Mutating a minibinder against dihydrofolate reductase

A phenylalanine sits among leucines and an isoleucine at this site on bacterial dihydrofolate reductase, with charged residues around the edges. A 93-residue minibinder meets it mainly through helix 3. All structures and binding effects here are computed, and none is measured at the bench.

Target: MTPAEGGATRAAIVAMASDRVIGRDGTLPWHYGEDLKRFKRLTLGSTIVMGRNTFESIGAKPLPQRDNRVVTRSRFDNVACFKSLESAIAGCRGNIWFIGGAKLYAAALDYCDFIDITWVPDTVSGEHLVYFPELDETHWREGPRTPLEEDNRLIYQRFYRR

Starting binder: SEAQEIMGSLDFNNLDGSLAFLEDLADEQARKVAEQAGSPGGEEALEDYKELRRKLGAVQFKKEQDPDKFEEVAEDFAEAFAVLKKRLERIAQ

Backbone model:
Amino acid sequence: MTPAEGGATRAAIVAMASDRVIGRDGTLPWHYGEDLKRFKRLTLGSTIVMGRNTFESIGAKPLPQRDNRVVTRSRFDNVACFKSLESAIAGCRGNIWFIGGAKLYAAALDYCDFIDITWVPDTVSGEHLVYFPELDETHWREGPRTPLEEDNRLIYQRFYRR
Amino acid sequence: SEAQEIMGSLDFNNLDGSLAFLEDLADEQARKVAEQAGSPGGEEALEDYKELRRKLGAVQFKKEQDPDKFEEVAEDFAEAFAVLKKRLERIAQ
Repeated sequence: MTPAEGGATRAAIVAMASDRVIGRDGTLPWHYGEDLKRFKRLTLGSTIVMGRNTFESIGAKPLPQRDNRVVTRSRFDNVACFKSLESAIAGCRGNIWFIGGAKLYAAALDYCDFIDITWVPDTVSGEHLVYFPELDETHWREGPRTPLEEDNRLIYQRFYRR
Repeated sequence: SEAQEIMGSLDFNNLDGSLAFLEDLADEQARKVAEQAGSPGGEEALEDYKELRRKLGAVQFKKEQDPDKFEEVAEDFAEAFAVLKKRLERIAQ
């Protein structure tokens, strides 16, 4: 494990339903502009790390004003690609945000100082649901639940490593 | 082309309205794909529709995260729309 240097943090950022659904059929089953604005505010100026499917879901183009890193065995000519999570985070000096998908989140949890969750009110059913990994209460401490002021349908909550 | 007609209908000075137009197009295709459930070619149409929804997601995301790239991702949507529309027309024949 290669921790971030200095006082910088490593965290996952994710929106999910109460049953931990984060996707269906390769897409998000909801759209909340205020959640996306919060995502931007939190991630600007940082390193964002994602899997191939997530990179494709945001249009296969890097997000501006952030150091975009994709963990994949494939190649993209327009973004830094890494064959492993460890290589993607090696030598990073600033904050790191892991932004999905499910396989990346599962690999990244051991590196995270906290998990930033936006709880969405949606109930999602059907086939091909994708879930955020279960959080073990012995390793993760629940922070306060706070309605997002700009859209109180959304509740944000951080979980901190014990 | 169909993709060119879609792009010509967008107002890049009004991204909310342009997105709403694309969302309406996707909803229309959803209904047409549902009508072809069980038909020969219907599973391929469903896969094309899922790709269309992925492209719509990218448009939604870029509108907030990188509006300067809205036109590029809208073109990707318009191309996926044209593919699906052509498939649905062939199934209806």

Each round mutates the baseline, the best binder so far.

Round 1 is K50R, at a helix 3 lysine that forms a salt bridge with target Asp25. What K50R produces is essentially unaltered predicted binding. Arginine makes the same bridge, probably because the positive charge survives. The mutation is not kept.

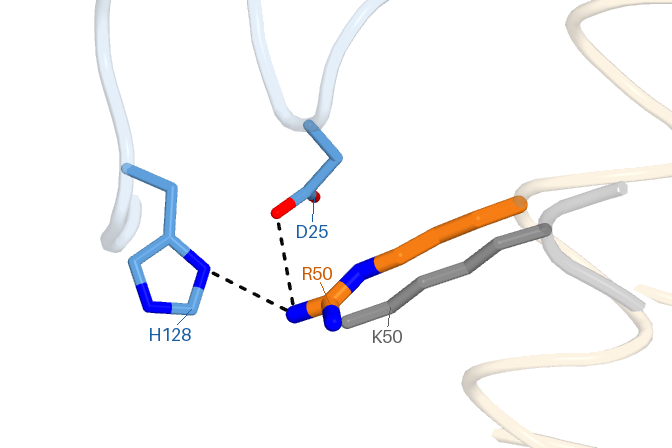
K50R near target Asp25 and His128, with the old side chain gray, the new one orange and target residues blue. The close-ups each come from a single predicted structure, whose polar contacts are dashed; the text follows the consensus of the predictions, so the two can differ.

Round 2 is K62Y/Q65R/E72D. Binder Lys62 hydrogen-bonds to the backbone of target Lys61, which binder Glu72 also touches. Binder Gln65 rests on target Phe39 and hydrogen-bonds to target Arg66 and the Leu36 backbone. Carrying these mutations, the binder is predicted to be weaker than the baseline. Its placement is uncertain, and lost hydrogen bonds are only one possible cause.

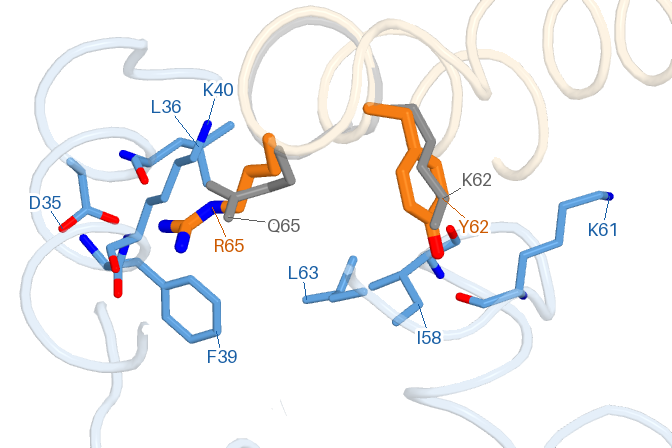
Q65R and K62Y overlaid on the baseline pose, near target Leu36, Phe39 and Lys61.

Round 3 is R53H, at a helix 3 arginine that grazes target Thr27. With R53H, the modelled association seems to deteriorate. No reliable pose emerges, and so faint a contact does not explain the loss.

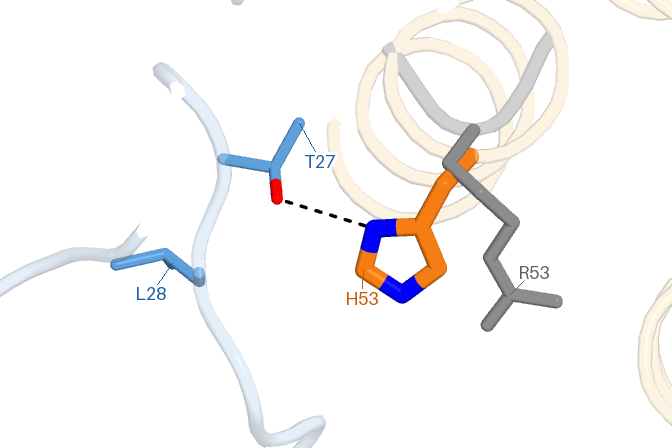
R53H beside target Thr27 and Leu28.

Round 4 looks at R54I/A58M/E64D in helix 3. Binder Arg54 touches target Thr27, binder Ala58 meets target Ile58, and binder Glu64 lies against target Leu36 and Lys37. Predicted call: reduces binding. The new contacts are unresolved. Methionine may crowd the space alanine fits, or aspartate may fall short.

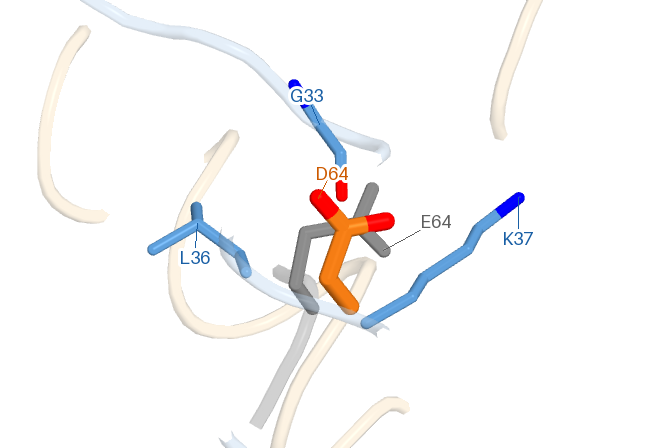
E64D near target Gly33, Leu36 and Lys37.

Round 5, K50F, replaces the lysine paired with target Asp25. What it produces is weaker predicted binding. The pose is unsettled, but a phenyl ring cannot form a salt bridge, which plausibly separates it from arginine.

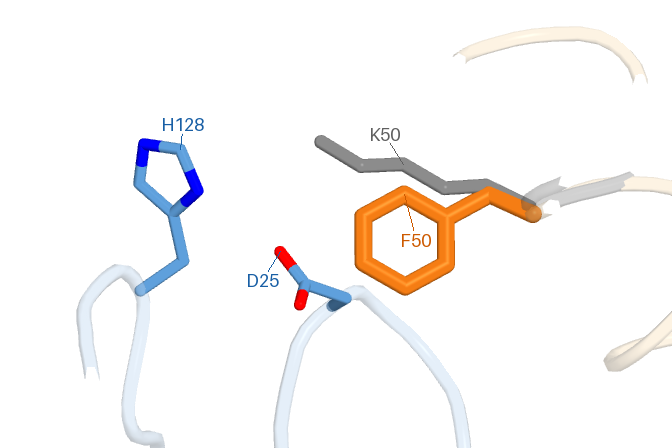
K50F overlaid on the baseline pose, near target Asp25 and His128.

Round 6 is F61G, at a helix 3 ring nestled among target Leu36, Phe39, Ile58 and Leu63. Carrying F61G, the binder is expected to be weaker than the baseline. It has no dependable placement, perhaps because glycine leaves this hydrophobic patch uncovered.

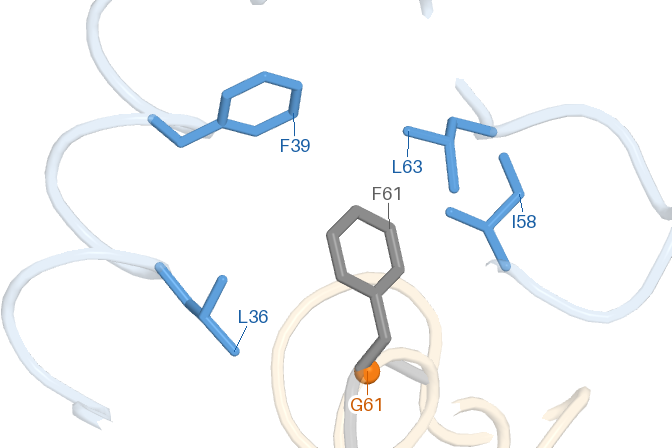
F61G overlaid on the baseline pose, among target Leu36, Phe39, Ile58 and Leu63.

Round 7 is D66E, at a loop aspartate resting on target Pro64. With D66E, the computed association seems to worsen, and the geometry is unclear. The charge is unchanged, so the extra length may suit this loop poorly.

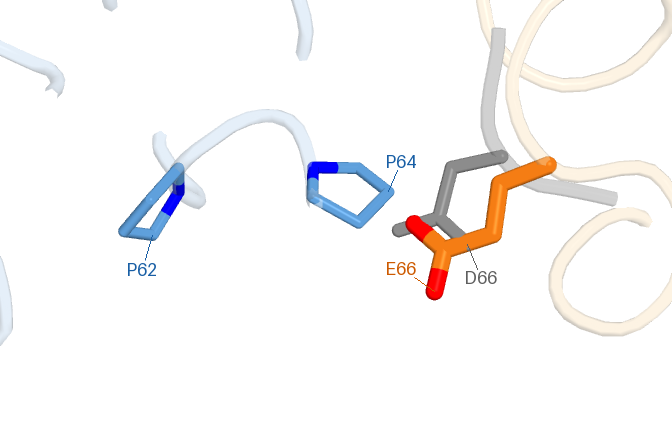
D66E beside target Pro62 and Pro64.

Round 8 looks at K50H/Q65R/V73N. Binder Lys50 pairs with target Asp25, binder Gln65 bonds to target Leu36 and Arg66, and Val73 in binder helix 4 brushes target Gly59. Predicted call: reduces binding. No trustworthy pose results. A mostly neutral histidine could lose the salt bridge, though its effect is not isolated.

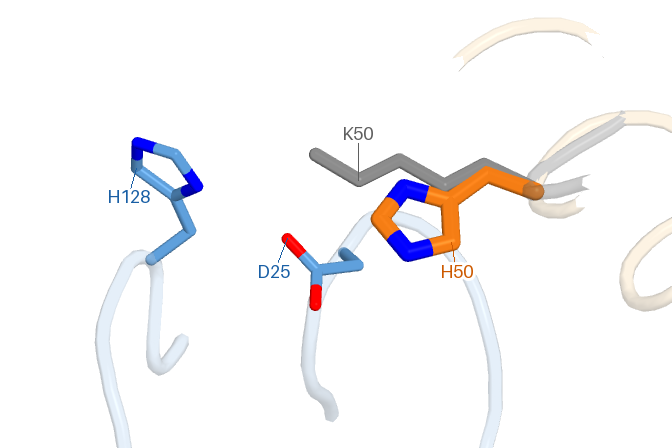
K50H overlaid on the baseline pose, near target Asp25 and His128.

Round 9, D66L, changes the aspartate against target Pro64 again. The result is weaker predicted binding, with contacts undetermined. Since both glutamate and leucine fare worse, the loop may need a side chain that is both short and polar.

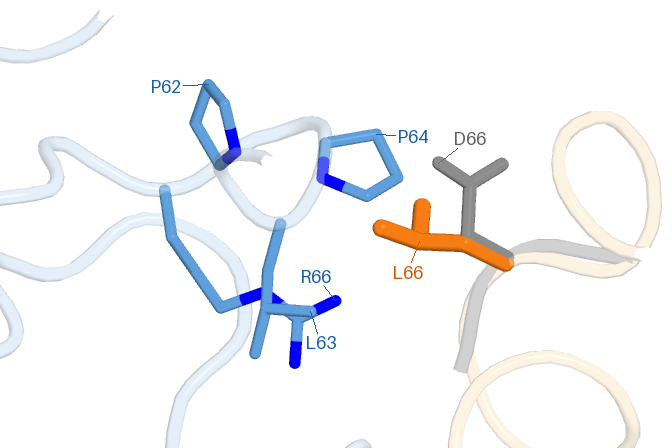
D66L overlaid on the baseline pose, near target Pro64 and Arg66.

Round 10 is F61W/E64H/D66L, at residues touching the target's hydrophobic patch, its Leu36 and Lys37, and its Pro64, respectively. Carrying all three, the binder is predicted to be weaker than the baseline. Its position is uncertain. D66L is already unfavorable alone, so this says little about tryptophan or histidine.

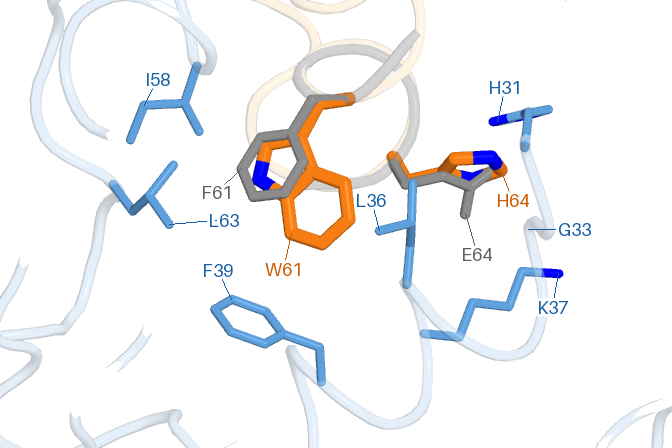
F61W and E64H overlaid on the baseline pose, near target Leu36, Lys37, Phe39 and Ile58.

Round 11 is R54Y/Q65W/D66F. The old residues meet target Thr27, the target's Leu36, Phe39 and Arg66 group, and target Pro64, respectively. With these aromatics, the modelled association seems to deteriorate. No clear arrangement appears, and added bulk or lost polar bonds could be responsible.

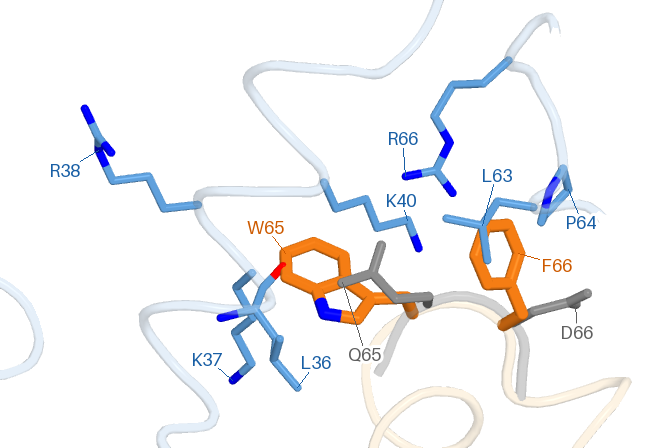
Q65W and D66F overlaid on the baseline pose, near target Leu36, Lys40, Pro64 and Arg66.

Round 12 looks at K50R/Q60R/K62G, still on the starting design. In binder helix 3, Lys50 pairs with target Asp25, Gln60 leans on target His31, and Lys62 bonds to the backbone of target Lys61. Predicted call: greatly enhances binding. This becomes the baseline.

Binder Arg50 now bridges to target Glu127 as well as Asp25, and binder Arg60 lies against target His31. Binder Gly62 makes no lasting contact, and binder Arg54 stops packing against target Thr27. Arginine's broad charged group may help it span two acids, but K50R alone was neutral, so the gain likely depends on the other mutations or the combination.

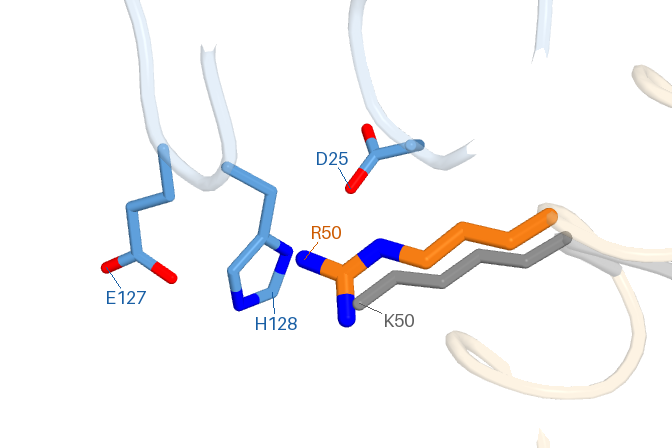
K50R with target Asp25, Glu127 and His128.

Round 13 is V73S, at the helix 4 valine that now just reaches target Lys61. What V73S produces is weaker predicted binding. Serine holds no steady contact, and binder Glu64 loses a backbone hydrogen bond to target Lys40, although binder Arg54 and Glu64 pick up target Thr27 and Gly33. Valine may help hold the helices in position.

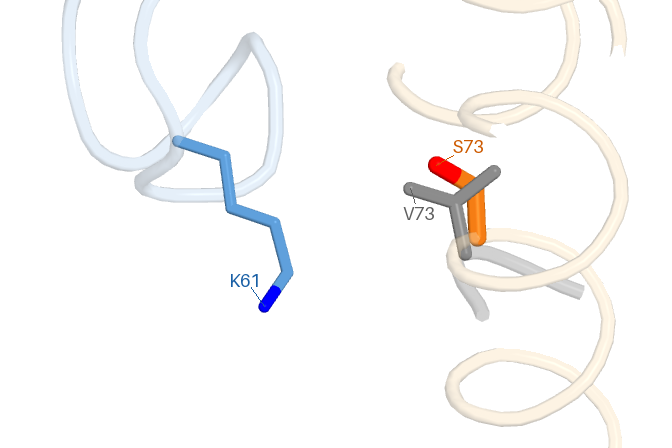
V73S near target Lys61.

Round 14 is R50G/R60M/D76F. Binder Arg50 bridges to target Asp25 and Glu127, binder Arg60 touches target His31, and Asp76 in binder helix 4 pairs with target Lys61. Carrying these mutations, the binder is predicted to be far weaker than the baseline. It cannot be placed reliably. Removing salt bridges from two helices at once is a plausible cause.

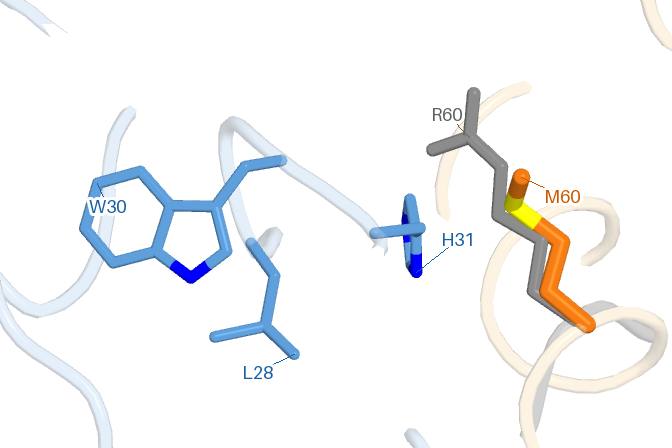
R60M near target Leu28, Trp30 and His31.

Round 15, R60Q, returns the arginine on target His31 to glutamine. With R60Q, the computed association seems to weaken. Glutamine still touches that histidine, while binder Arg54 loses its hydrogen bond to the target Asp25 backbone and binder Glu72 gains a salt bridge to target Lys61. This isolates a contribution from binder Arg60, perhaps through how its longer side chain seats helix 3.

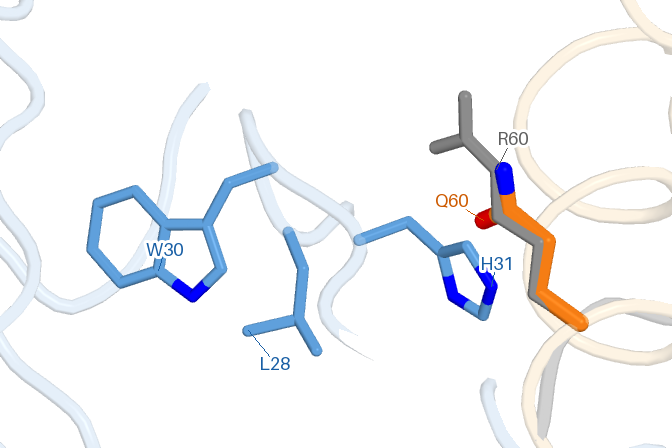
R60Q near target Leu28, Trp30 and His31.

Round 16 looks at Q65R alone. The glutamine hydrogen-bonds to target Arg66 and the Leu36 backbone, and lies against target Phe39, Lys40 and Leu63. Predicted call: sharply reduces binding. The binder shifts, and its Arg65 bonds instead to the backbones of target Ile58 and Lys61. Binder Arg50 and Arg54 lose their bonds to target Asp25, while binder Asp27 pairs with target Arg24 but approaches the like-charged Asp25. Arginine is probably too long and too positive for a place beside target Arg66, which may also bear on rounds 2 and 8.

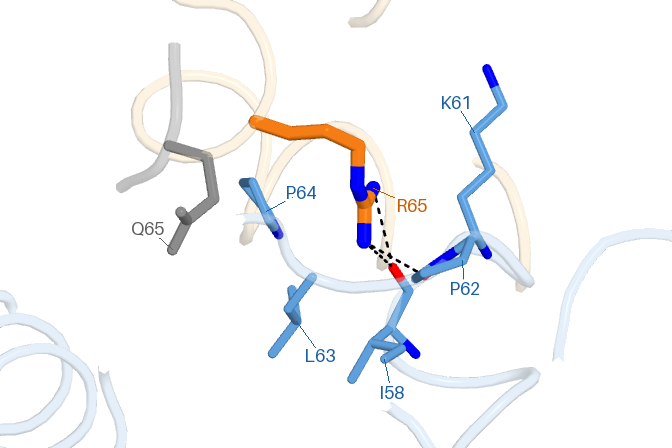
Q65R with the old binder overlaid on the new pose, near target Ile58, Lys61 and Pro64.

Round 17 is K69G, at a loop lysine with no persistent target contact. What K69G produces is tighter predicted binding, and it is kept. The glycine only skims target Lys61, whose salt bridge passes from binder Asp76 to Glu72, and binder Gln65 adds a backbone hydrogen bond to target Arg66. Glycine may let the loop settle, or removing a positive charge near the target lysine may help.

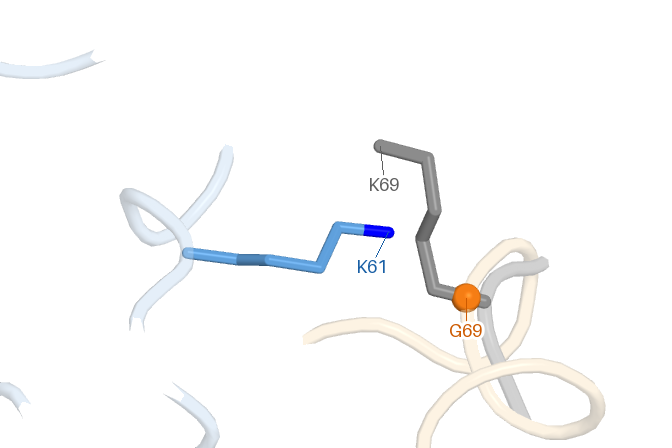
K69G beside target Lys61.

The best design carries K50R/Q60R/K62G/K69G. It is predicted to bind far better than the start, with a confidently modelled interface.

Final binder: SEAQEIMGSLDFNNLDGSLAFLEDLADEQARKVAEQAGSPGGEEALEDYRELRRKLGAVRFGKEQDPDGFEEVAEDFAEAFAVLKKRLERIAQ

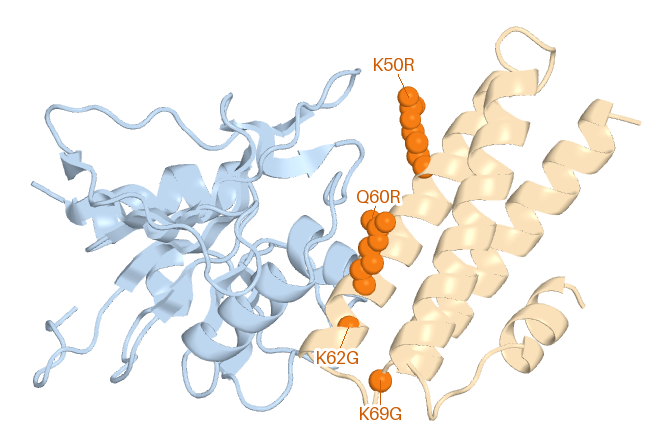
The final complex, with the target pale blue, the binder pale orange and side chains that differ from the start as orange spheres.

For this target, the predictions favor a hydrophobic center ringed by well-fitted polar contacts. Binder Phe61 covers target Leu36, Phe39, Ile58 and Leu63, and binder Gln65 supplies a neutral amide between the target's Leu36 backbone and Arg66. Around them, the binder does best with a positive residue at 50 for target Asp25, arginine at 60 for target His31, aspartate at 66 against target Pro64, and valine at 73. Binder Arg54, Ala58, Glu64 and Glu72 also line the interface, though none is tested alone. Glycine is favored at binder position 69, while at 62 it is supported only in combination.

The predictions argue against stripping the ring from binder position 61, removing the charge at 50, placing arginine at 65 or serine at 73, and making 66 longer or hydrophobic.